Scientist: The target is a NucA/NucB deoxyribonuclease domain-containing protein.

Its sequence is: MPGAKEPLHRLVDTKKQEANRDKSIVECNKVWGNYSGTPLQCDEYPSASTREGSNKGDNRYSVRLIDGTDNETGGRRLNSVYTANRILDGDPFFVKITS

The starting minibinder is: SPNLPNAFVLYIFVFTVRRDDGRVVTVRLLVAVRASASLAEVRREMRAAFRGMRGYLGPRGYRRFLRLARRAEEEALADFAQ

Predicted structure:
């Protein structure tokens, strides 16, 4: 899985982040159709704020629809992690998900 | 262990927990540590993040959460030590 054995790298460039988000939204629309006007948003992994996002071109990403408030909260929390830990543009980090 | 000792490891903890107000919520906690950190440092960071949930969950919800979090912490520390 991206980030588990191979690291992700923070991507600061906003235009490249927008390209990741745009690609992911296209994929969400392919799978779930038009969800505009609903509280749902396209959530992507790896995050748009990483170089390994959906627009990398290697198809190693996933998308899902989630509540938009939850999606925005998740993005803010990740940005807070970058800032609090001084994870800068291009810096590597691994991701481990537990439950 | 990661091959990059200066890299960060971001642990994402995901739990489903009932708050004291009766609502069932998904708790997502993000804990970043240096790959070179000691186990003691990693444990402290995880515990600090867990303690932050008390106000949100309420006292009873927090106790339920800690039972889940304790198991997840042990698994994450075992992963980190590899």
């Amino acid at each position: 899985m991206p980030g588990a054995k191979e690291p992700l790298h923070r991507l600061v460039d906003t235009k490249k982040q927008e390209a990741n988000r745009d690609k992911s939204i296209v994929e969400c629309n392919k799978v779930w159709g038009n969800y505009s006007g609903t509280p749902l948003q396209c959530d992507e992994y790896p995050s748009a704020s990483t170089r390994e996002g959906s627009n990398k071109g290697d198809n190693r990403y996933s998308v899902r629809l989630i509540d938009g408030t939850d999606n925005e909260t998740g993005g803010r929390r990740l940005n807070s992690v970058y800032t609090a830990n001084r994870i800068l543009d291009g810096d590597p980090f691994f991701v481990k998900i537990t439950s | 262990s990661p091959n990059l000792p200066n890299a960060f490891v971001l642990y994402i903890f995901v739990f489903t927990v009932r708050r004291d107000d009766g609502r069932v919520v998904t708790v997502r906690l993000l804990v970043a540590v240096r790959a070179s950190a000691s186990l003691a440092e990693v444990r402290r960071e995880m515990r600090a993040a867990f303690r932050g949930m008390r106000g949100y969950l309420g006292p009873r919800g927090y106790r339920r959460f800690l039972r889940l979090a304790r198991r997840a912490e042990e698994e994450a520390l075992a992963d980190f030590a590899q």

All structures and outcomes here are computed predictions, with no binding measured.

The first candidate is L10Q. Binder Leu10, in the first strand, rests against target Val81 and Phe93 and makes backbone hydrogen bonds with target Phe94 and Lys96. What does glutamine do there?

Colleague: Predicted affinity decreases sharply, and the binder cannot be placed on the target with any certainty. A polar amide is probably a poor partner for those hydrophobic side chains. The starting design remains the incumbent, the best so far and the basis for the next substitution.

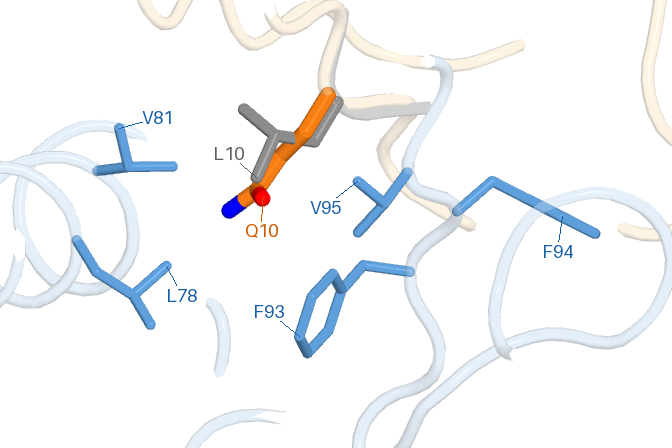
L10Q is shown with the old side chain in gray, the new one in orange, and target residues including Val81 and Phe93 in blue. These views use one predicted model apiece and draw its polar contacts as dashes; the text follows the consensus of the predictions, so the two can differ.

Scientist: What about L10F, at the same leucine beside target Val81 and Phe93?

Colleague: It is predicted to be neutral, so leucine stays. The ring keeps both contacts and also reaches target Leu78, Tyr82, Ile87 and Val95, with the backbone bonds intact. This patch seems to have room for a larger hydrophobic residue without rewarding the extra contact.

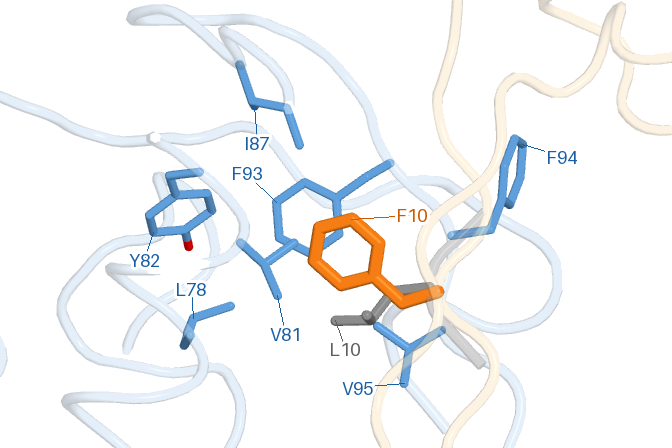
L10F is shown among target Leu78, Val81, Tyr82, Ile87, Phe93, Phe94 and Val95.

Scientist: Binder Phe8, also in the first strand, touches target Asn85, Ile87 and Phe93, and its backbone bonds to target Pro92 and Phe94. How does F8M fare?

Colleague: Predicted affinity is about the same, and the incumbent stands. Methionine keeps target Asn85, Ile87 and the Phe94 bond, but loses Phe93 and the Pro92 bond. Elsewhere, binder Leu10 reaches target Val95 and binder Arg34 bonds to the backbone of target Asn85, while binder Leu30 leaves target Arg77. The gains and losses may cancel.

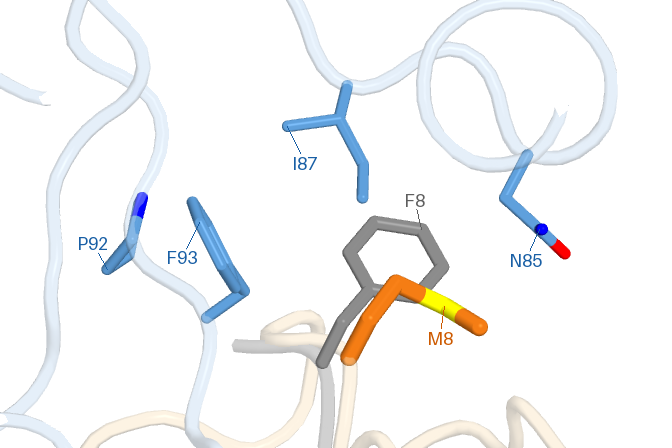
F8M is shown beside target Asn85, Ile87, Pro92 and Phe93.

Scientist: And P2S? Binder Pro2 lies in the N-terminal loop and has no consistent contact with the target.

Colleague: That candidate is predicted to be tolerated, with no gain, and is not kept. Serine meets target Phe94, while binder Leu10 loses touch with target Val81. A small contact from a probably mobile chain end may be worth little.

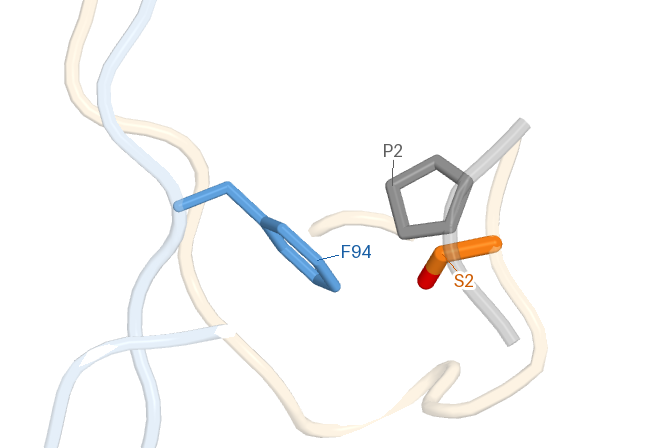
P2S is shown with target Phe94.

Scientist: F8N replaces the binder ring that lies against target Asn85, Ile87 and Phe93 with an amide. What follows?

Colleague: Predicted affinity hardly moves, and Phe8 stays. Like methionine, asparagine retains target Asn85, Ile87 and the backbone bond to Phe94, although binder Leu10 loses target Phe93. With two such different replacements accepted, position 8 apparently does not need an aromatic ring.

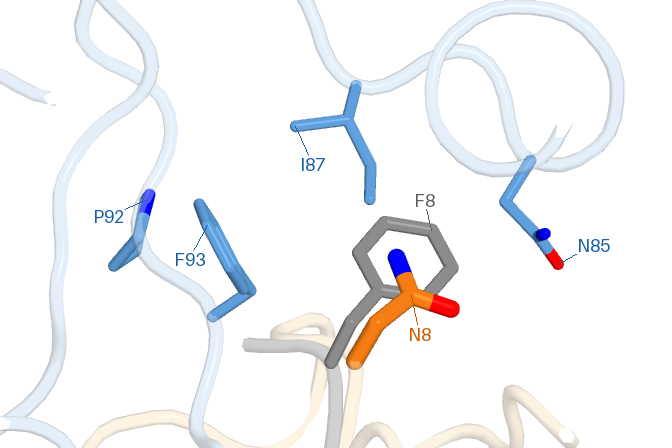
F8N is shown near target Asn85, Ile87, Pro92 and Phe93.

Scientist: Farther along the first strand, binder Phe15 only grazes Ser99, the target's C-terminal residue. What does F15L do?

Colleague: Predicted affinity increases, and this candidate becomes the incumbent. Leucine settles against target Ser99 more fully. The smaller side chain may fit the end of the target chain more easily, though that contact is only a partial explanation.

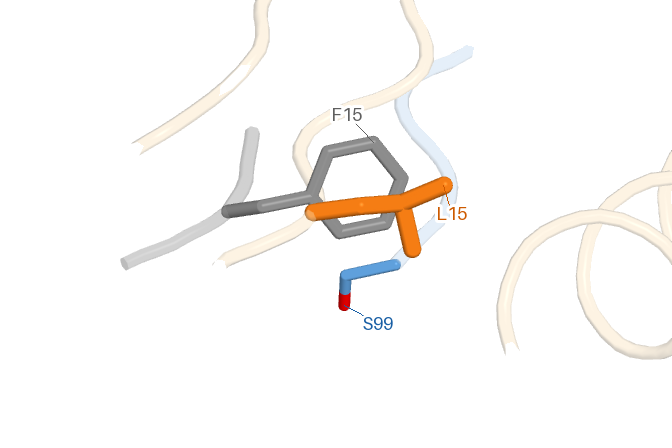
F15L is shown next to target Ser99.

Scientist: With F15L carried forward, binder Leu30 in the second strand leans on Arg77 and Val81 of a target helix. How about L30W?

Colleague: The substitution is predicted to be neutral and is set aside. Tryptophan keeps target Arg77 and trades Val81 for Leu78, while binder Phe8 loses target Phe93. The added bulk seems to shift the contacts without improving the fit.

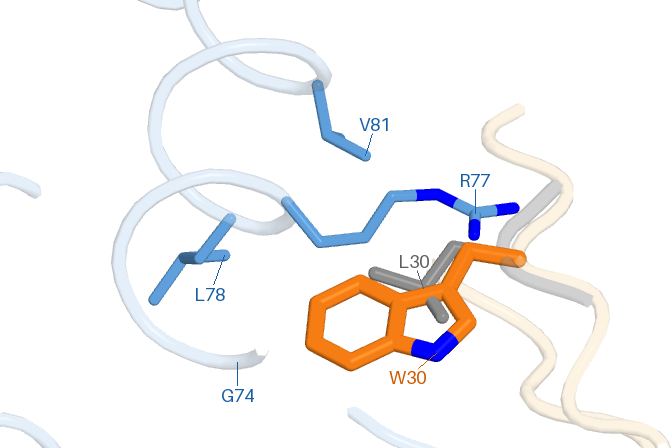
L30W is shown against target Gly74, Arg77, Leu78 and Val81.

Scientist: In this incumbent, binder Leu10 touches target Val81 and pairs through its backbone with target Phe94 and Lys96. What happens with L10H?

Colleague: It is predicted to be highly damaging and is dropped. No reliable bound arrangement emerges. Since phenylalanine is accommodated here, histidine's polarity is a likelier cause than its ring shape.

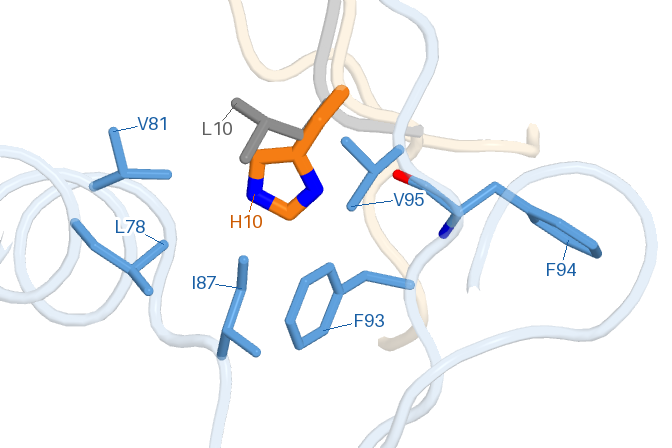
The L10H variant is laid onto the earlier design's pose, with target residues including Leu78, Val81 and Phe93.

Scientist: E75R reverses a charge in the binder's second helix, where Glu75 just brushes target Thr98. What is the result?

Colleague: It is predicted to be beneficial, making F15L/E75R the incumbent. Arginine itself still only skims target Thr98, but its neighbours engage. Binder Ala72 gains a backbone hydrogen bond to target Thr98 and a contact with Ser99, and binder Ala76 meets that same threonine. Binder Ile12 loses target Ile97. The effect looks indirect, perhaps through closer seating of the helix against the target's C-terminus.

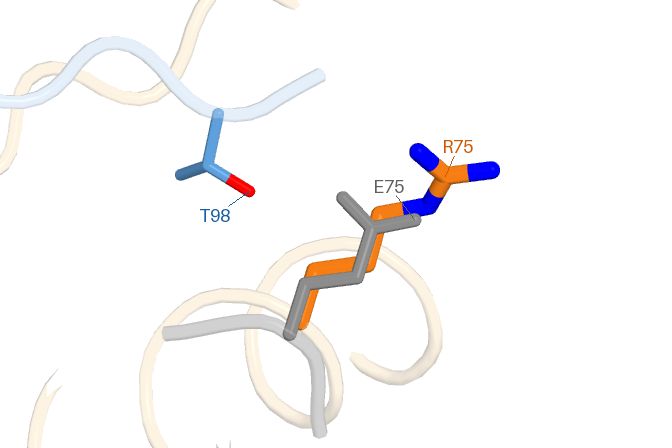
E75R is shown with target Thr98.

Scientist: How does L10Q behave in this background, where binder Leu10 contacts target Phe93 and has its backbone bonds to Phe94 and Lys96?

Colleague: There is a large decrease in predicted affinity, so the incumbent holds. The binder adopts a different pose, with glutamine against target Arg77 and those backbone bonds gone. A nonpolar side chain here probably helps hold the strand in its paired position.

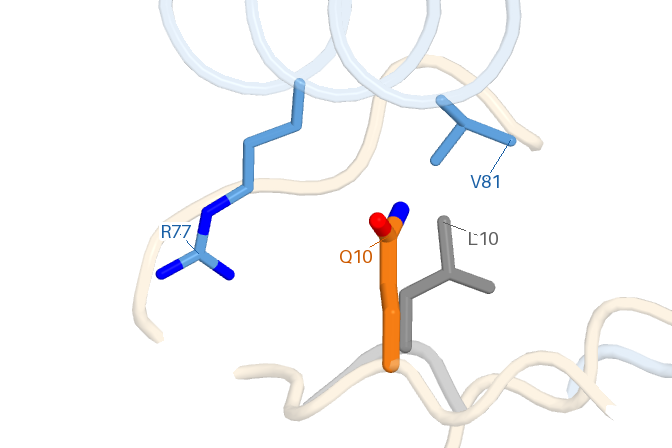
L10Q is shown with the old binder laid onto the new pose, near target Arg77 and Val81.

Scientist: L30P puts proline into the binder's second strand, where Leu30 touches target Arg77 and Val81. How does that candidate do?

Colleague: It is predicted to be advantageous, and the incumbent is now F15L/L30P/E75R. Proline contacts target Arg77, Leu78 and Val81 together. Binder Arg23 gains a salt bridge with target Asp67, binder Ile12 recovers target Ile97, and binder Phe8 meets target Asn85. In exchange, binder Ala7 loses target Pro92, and binder Phe8 loses target Phe93 and its backbone bond to Pro92.

Proline often disrupts strands, but here its compact, rigid ring may suit the target helix better than leucine or tryptophan. With so many contacts shifting, none can take the credit alone.

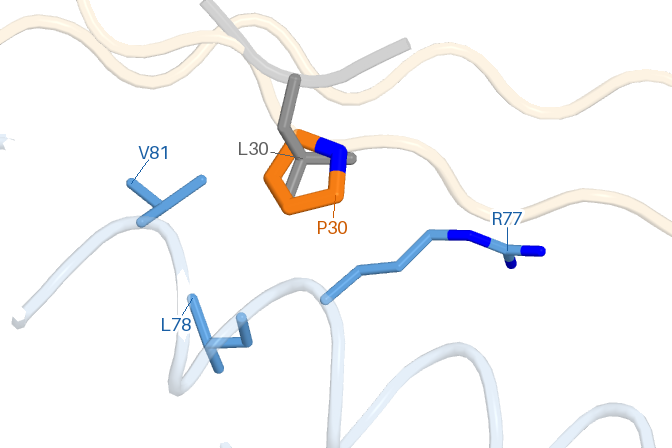
L30P is shown against target Arg77, Leu78 and Val81.

Scientist: Binder Arg23, in the second strand, now has that salt bridge to target Asp67 and also touches target Thr69. What does R23K change?

Colleague: Predicted affinity is essentially unchanged, and arginine stays. Lysine preserves the salt bridge but gives up target Thr69, which suggests that the threonine contact contributes little.

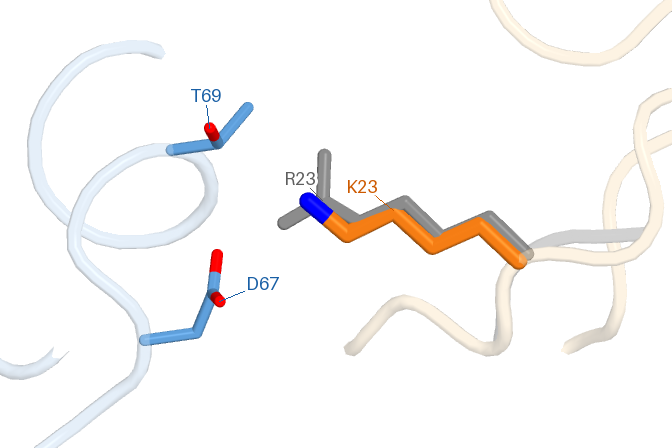
R23K is shown with target Asp67 and Thr69.

Scientist: And R23Q, which removes the binder's charge beside target Asp67 and Thr69?

Colleague: This is also predicted to be neutral, leaving the incumbent in place. Glutamine makes no lasting contact with the target, so the salt bridge itself appears dispensable. Such pairs often yield little when water can solvate the separate charges.

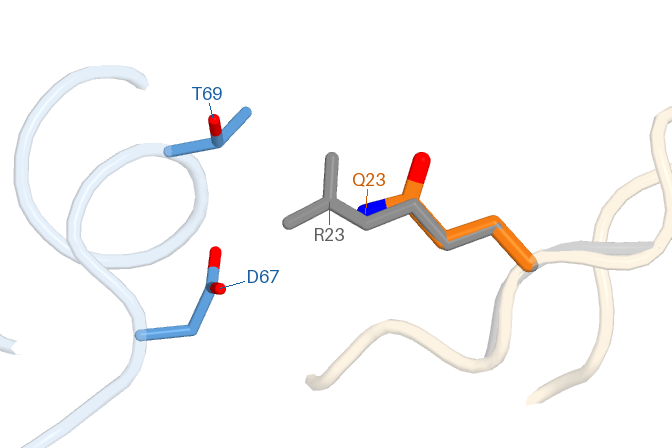
R23Q is shown near target Asp67 and Thr69.

Scientist: Binder Val25, on the same strand, makes only glancing contact with target Asp70. What comes of V25I?

Colleague: Predicted affinity stays level, and valine is retained. Isoleucine's contact with target Asp70 is just as faint. An extra methylene presumably has little to offer a carboxylate.

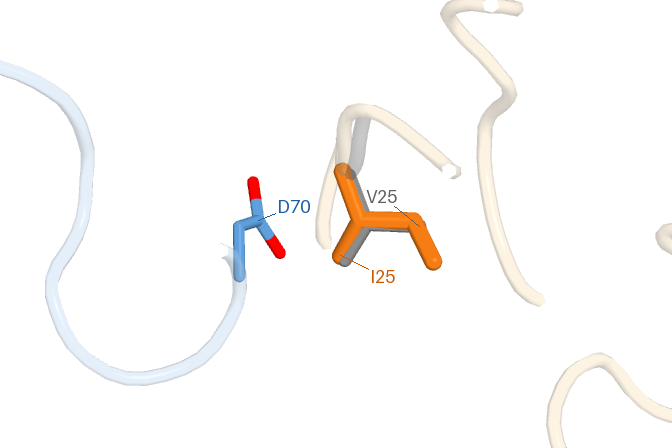
V25I is shown beside target Asp70.

Scientist: Back in the first strand, binder Val9 lies against target Phe94. What about V9L?

Colleague: It is predicted to be tolerated, but does not displace the incumbent. Leucine keeps target Phe94. Binder Phe8 regains target Phe93 and binder Ala32 meets target Asn85, while binder Leu10 loses target Val81. This looks like a minor rearrangement with no net benefit.

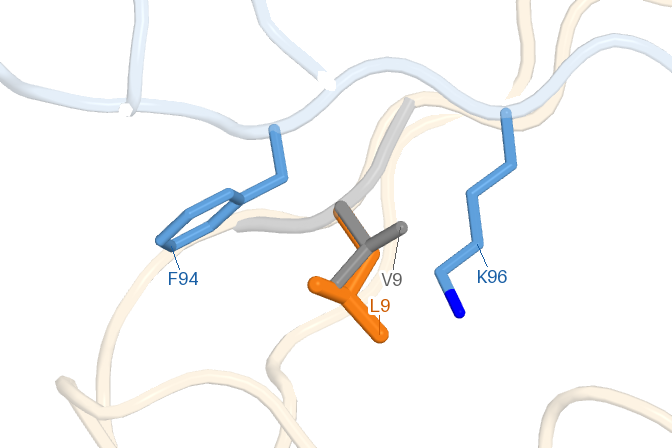
V9L is shown with target Phe94 and Lys96.

Scientist: The incumbent's Leu10 touches target Val81 and Phe93, with backbone bonds to Phe94 and Lys96. How does L10K fare?

Colleague: It is predicted to be severely deleterious, and leucine stays. The binder has no dependable placement on the target. Burying a charge among nonpolar side chains is likely to be costly, in line with the results for polar glutamine and histidine.

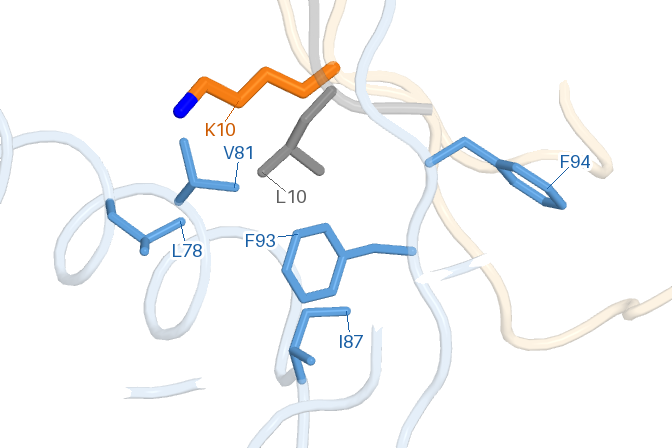
L10K is shown among target Leu78, Val81, Ile87, Phe93 and Phe94.

Scientist: What does V9I do to the binder's contact with target Phe94?

Colleague: Predicted affinity shows no real change, so Val9 remains. Isoleucine lies against target Lys96 instead of Phe94. Either the ring or the lysine's hydrocarbon stem seems an adequate partner, which would explain why valine, leucine and isoleucine do equally well.

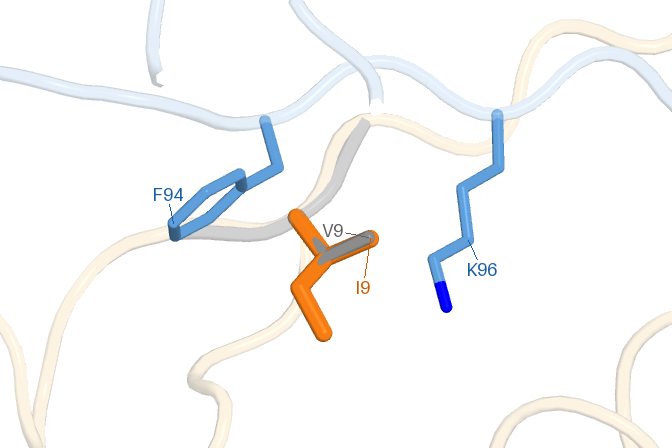
V9I is shown beside target Phe94 and Lys96.

Scientist: R23E swaps in glutamate where binder Arg23 pairs with target Asp67 and touches Thr69. What is the effect?

Colleague: The reversal is predicted to be tolerated, though it is not carried forward. Glutamate sits near the like charge of target Asp67, and binder Asp79 no longer nestles against target Lys96. Solvent may screen the repulsion. Positive, neutral and negative residues all give similar predictions at position 23.

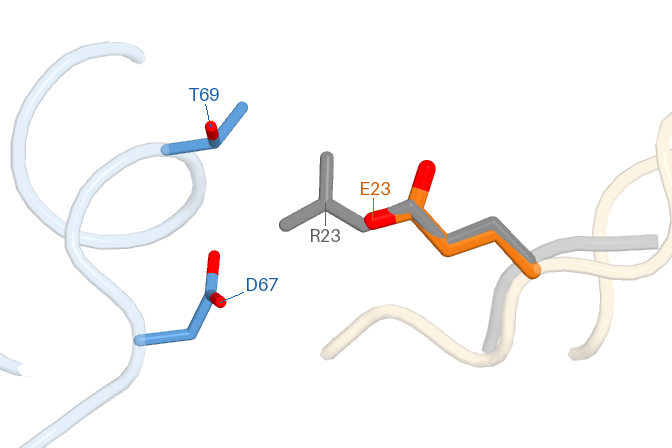
R23E is shown with target Asp67 and Thr69.

Scientist: Binder Asp79, in the second helix, rests on target Lys96 and forms a salt bridge with it. How does D79S compare?

Colleague: It is predicted to be neutral, and the incumbent stands. Serine makes a hydrogen bond to target Lys96. That may compensate for the lost salt bridge, or the bridge may have added little to begin with.

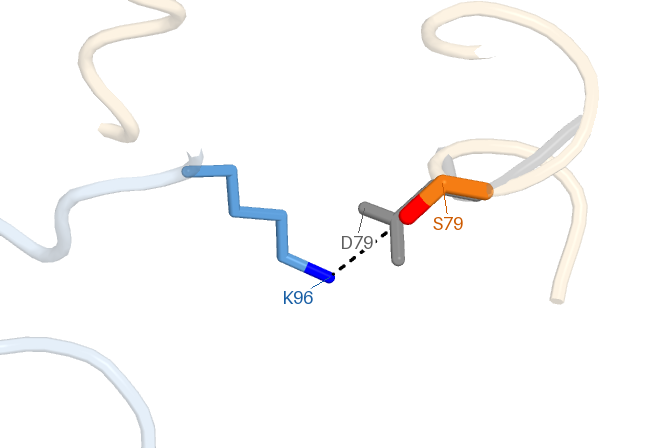
D79S is shown next to target Lys96.

Scientist: Which candidate ranks highest overall?

Colleague: It is F15L/L30P/E75R, with a predicted affinity far above that of the starting design and a confidently modelled interface.

Its sequence is: SPNLPNAFVLYIFVLTVRRDDGRVVTVRLPVAVRASASLAEVRREMRAAFRGMRGYLGPRGYRRFLRLARRAEERALADFAQ

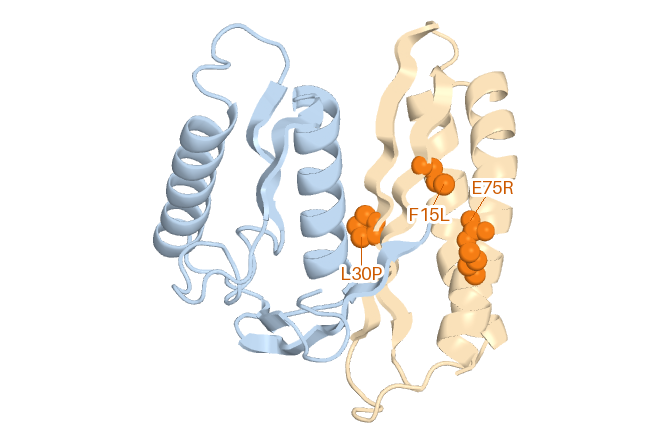
The whole final complex is shown with the target in pale blue, the binder in pale orange, and the F15L/L30P/E75R side chains as orange spheres.

Scientist: So what does this target want from a binder?

Colleague: The predictions favor a strand that pairs with the target's C-terminal strand, with the backbone of binder residues 8, 10, 12 and 14 bonding to target Phe94, Lys96 and Thr98. The most sensitive position tested is binder residue 10, which needs a hydrophobic side chain such as leucine or phenylalanine against target Val81 and Phe93. Binder Ile12 extends the nonpolar contact to target Val95 and Ile97, though no candidate tests it.

Around that strand, they favor leucine at binder position 15 beside target Ser99, proline at 30 against target Arg77, Leu78 and Val81, and arginine over glutamate at 75, where neighbouring binder alanines meet target Thr98 and Ser99.

Other binder positions look permissive. Position 8 accepts phenylalanine, methionine or asparagine, position 9 accepts each branched aliphatic residue, and neither the salt bridge from 23 nor the one from 79 seems individually necessary. Extra bulk at 10, 25 or 30 brings no predicted gain. The thing to avoid is a polar or charged side chain at position 10, where glutamine, histidine and lysine all sharply decrease predicted affinity.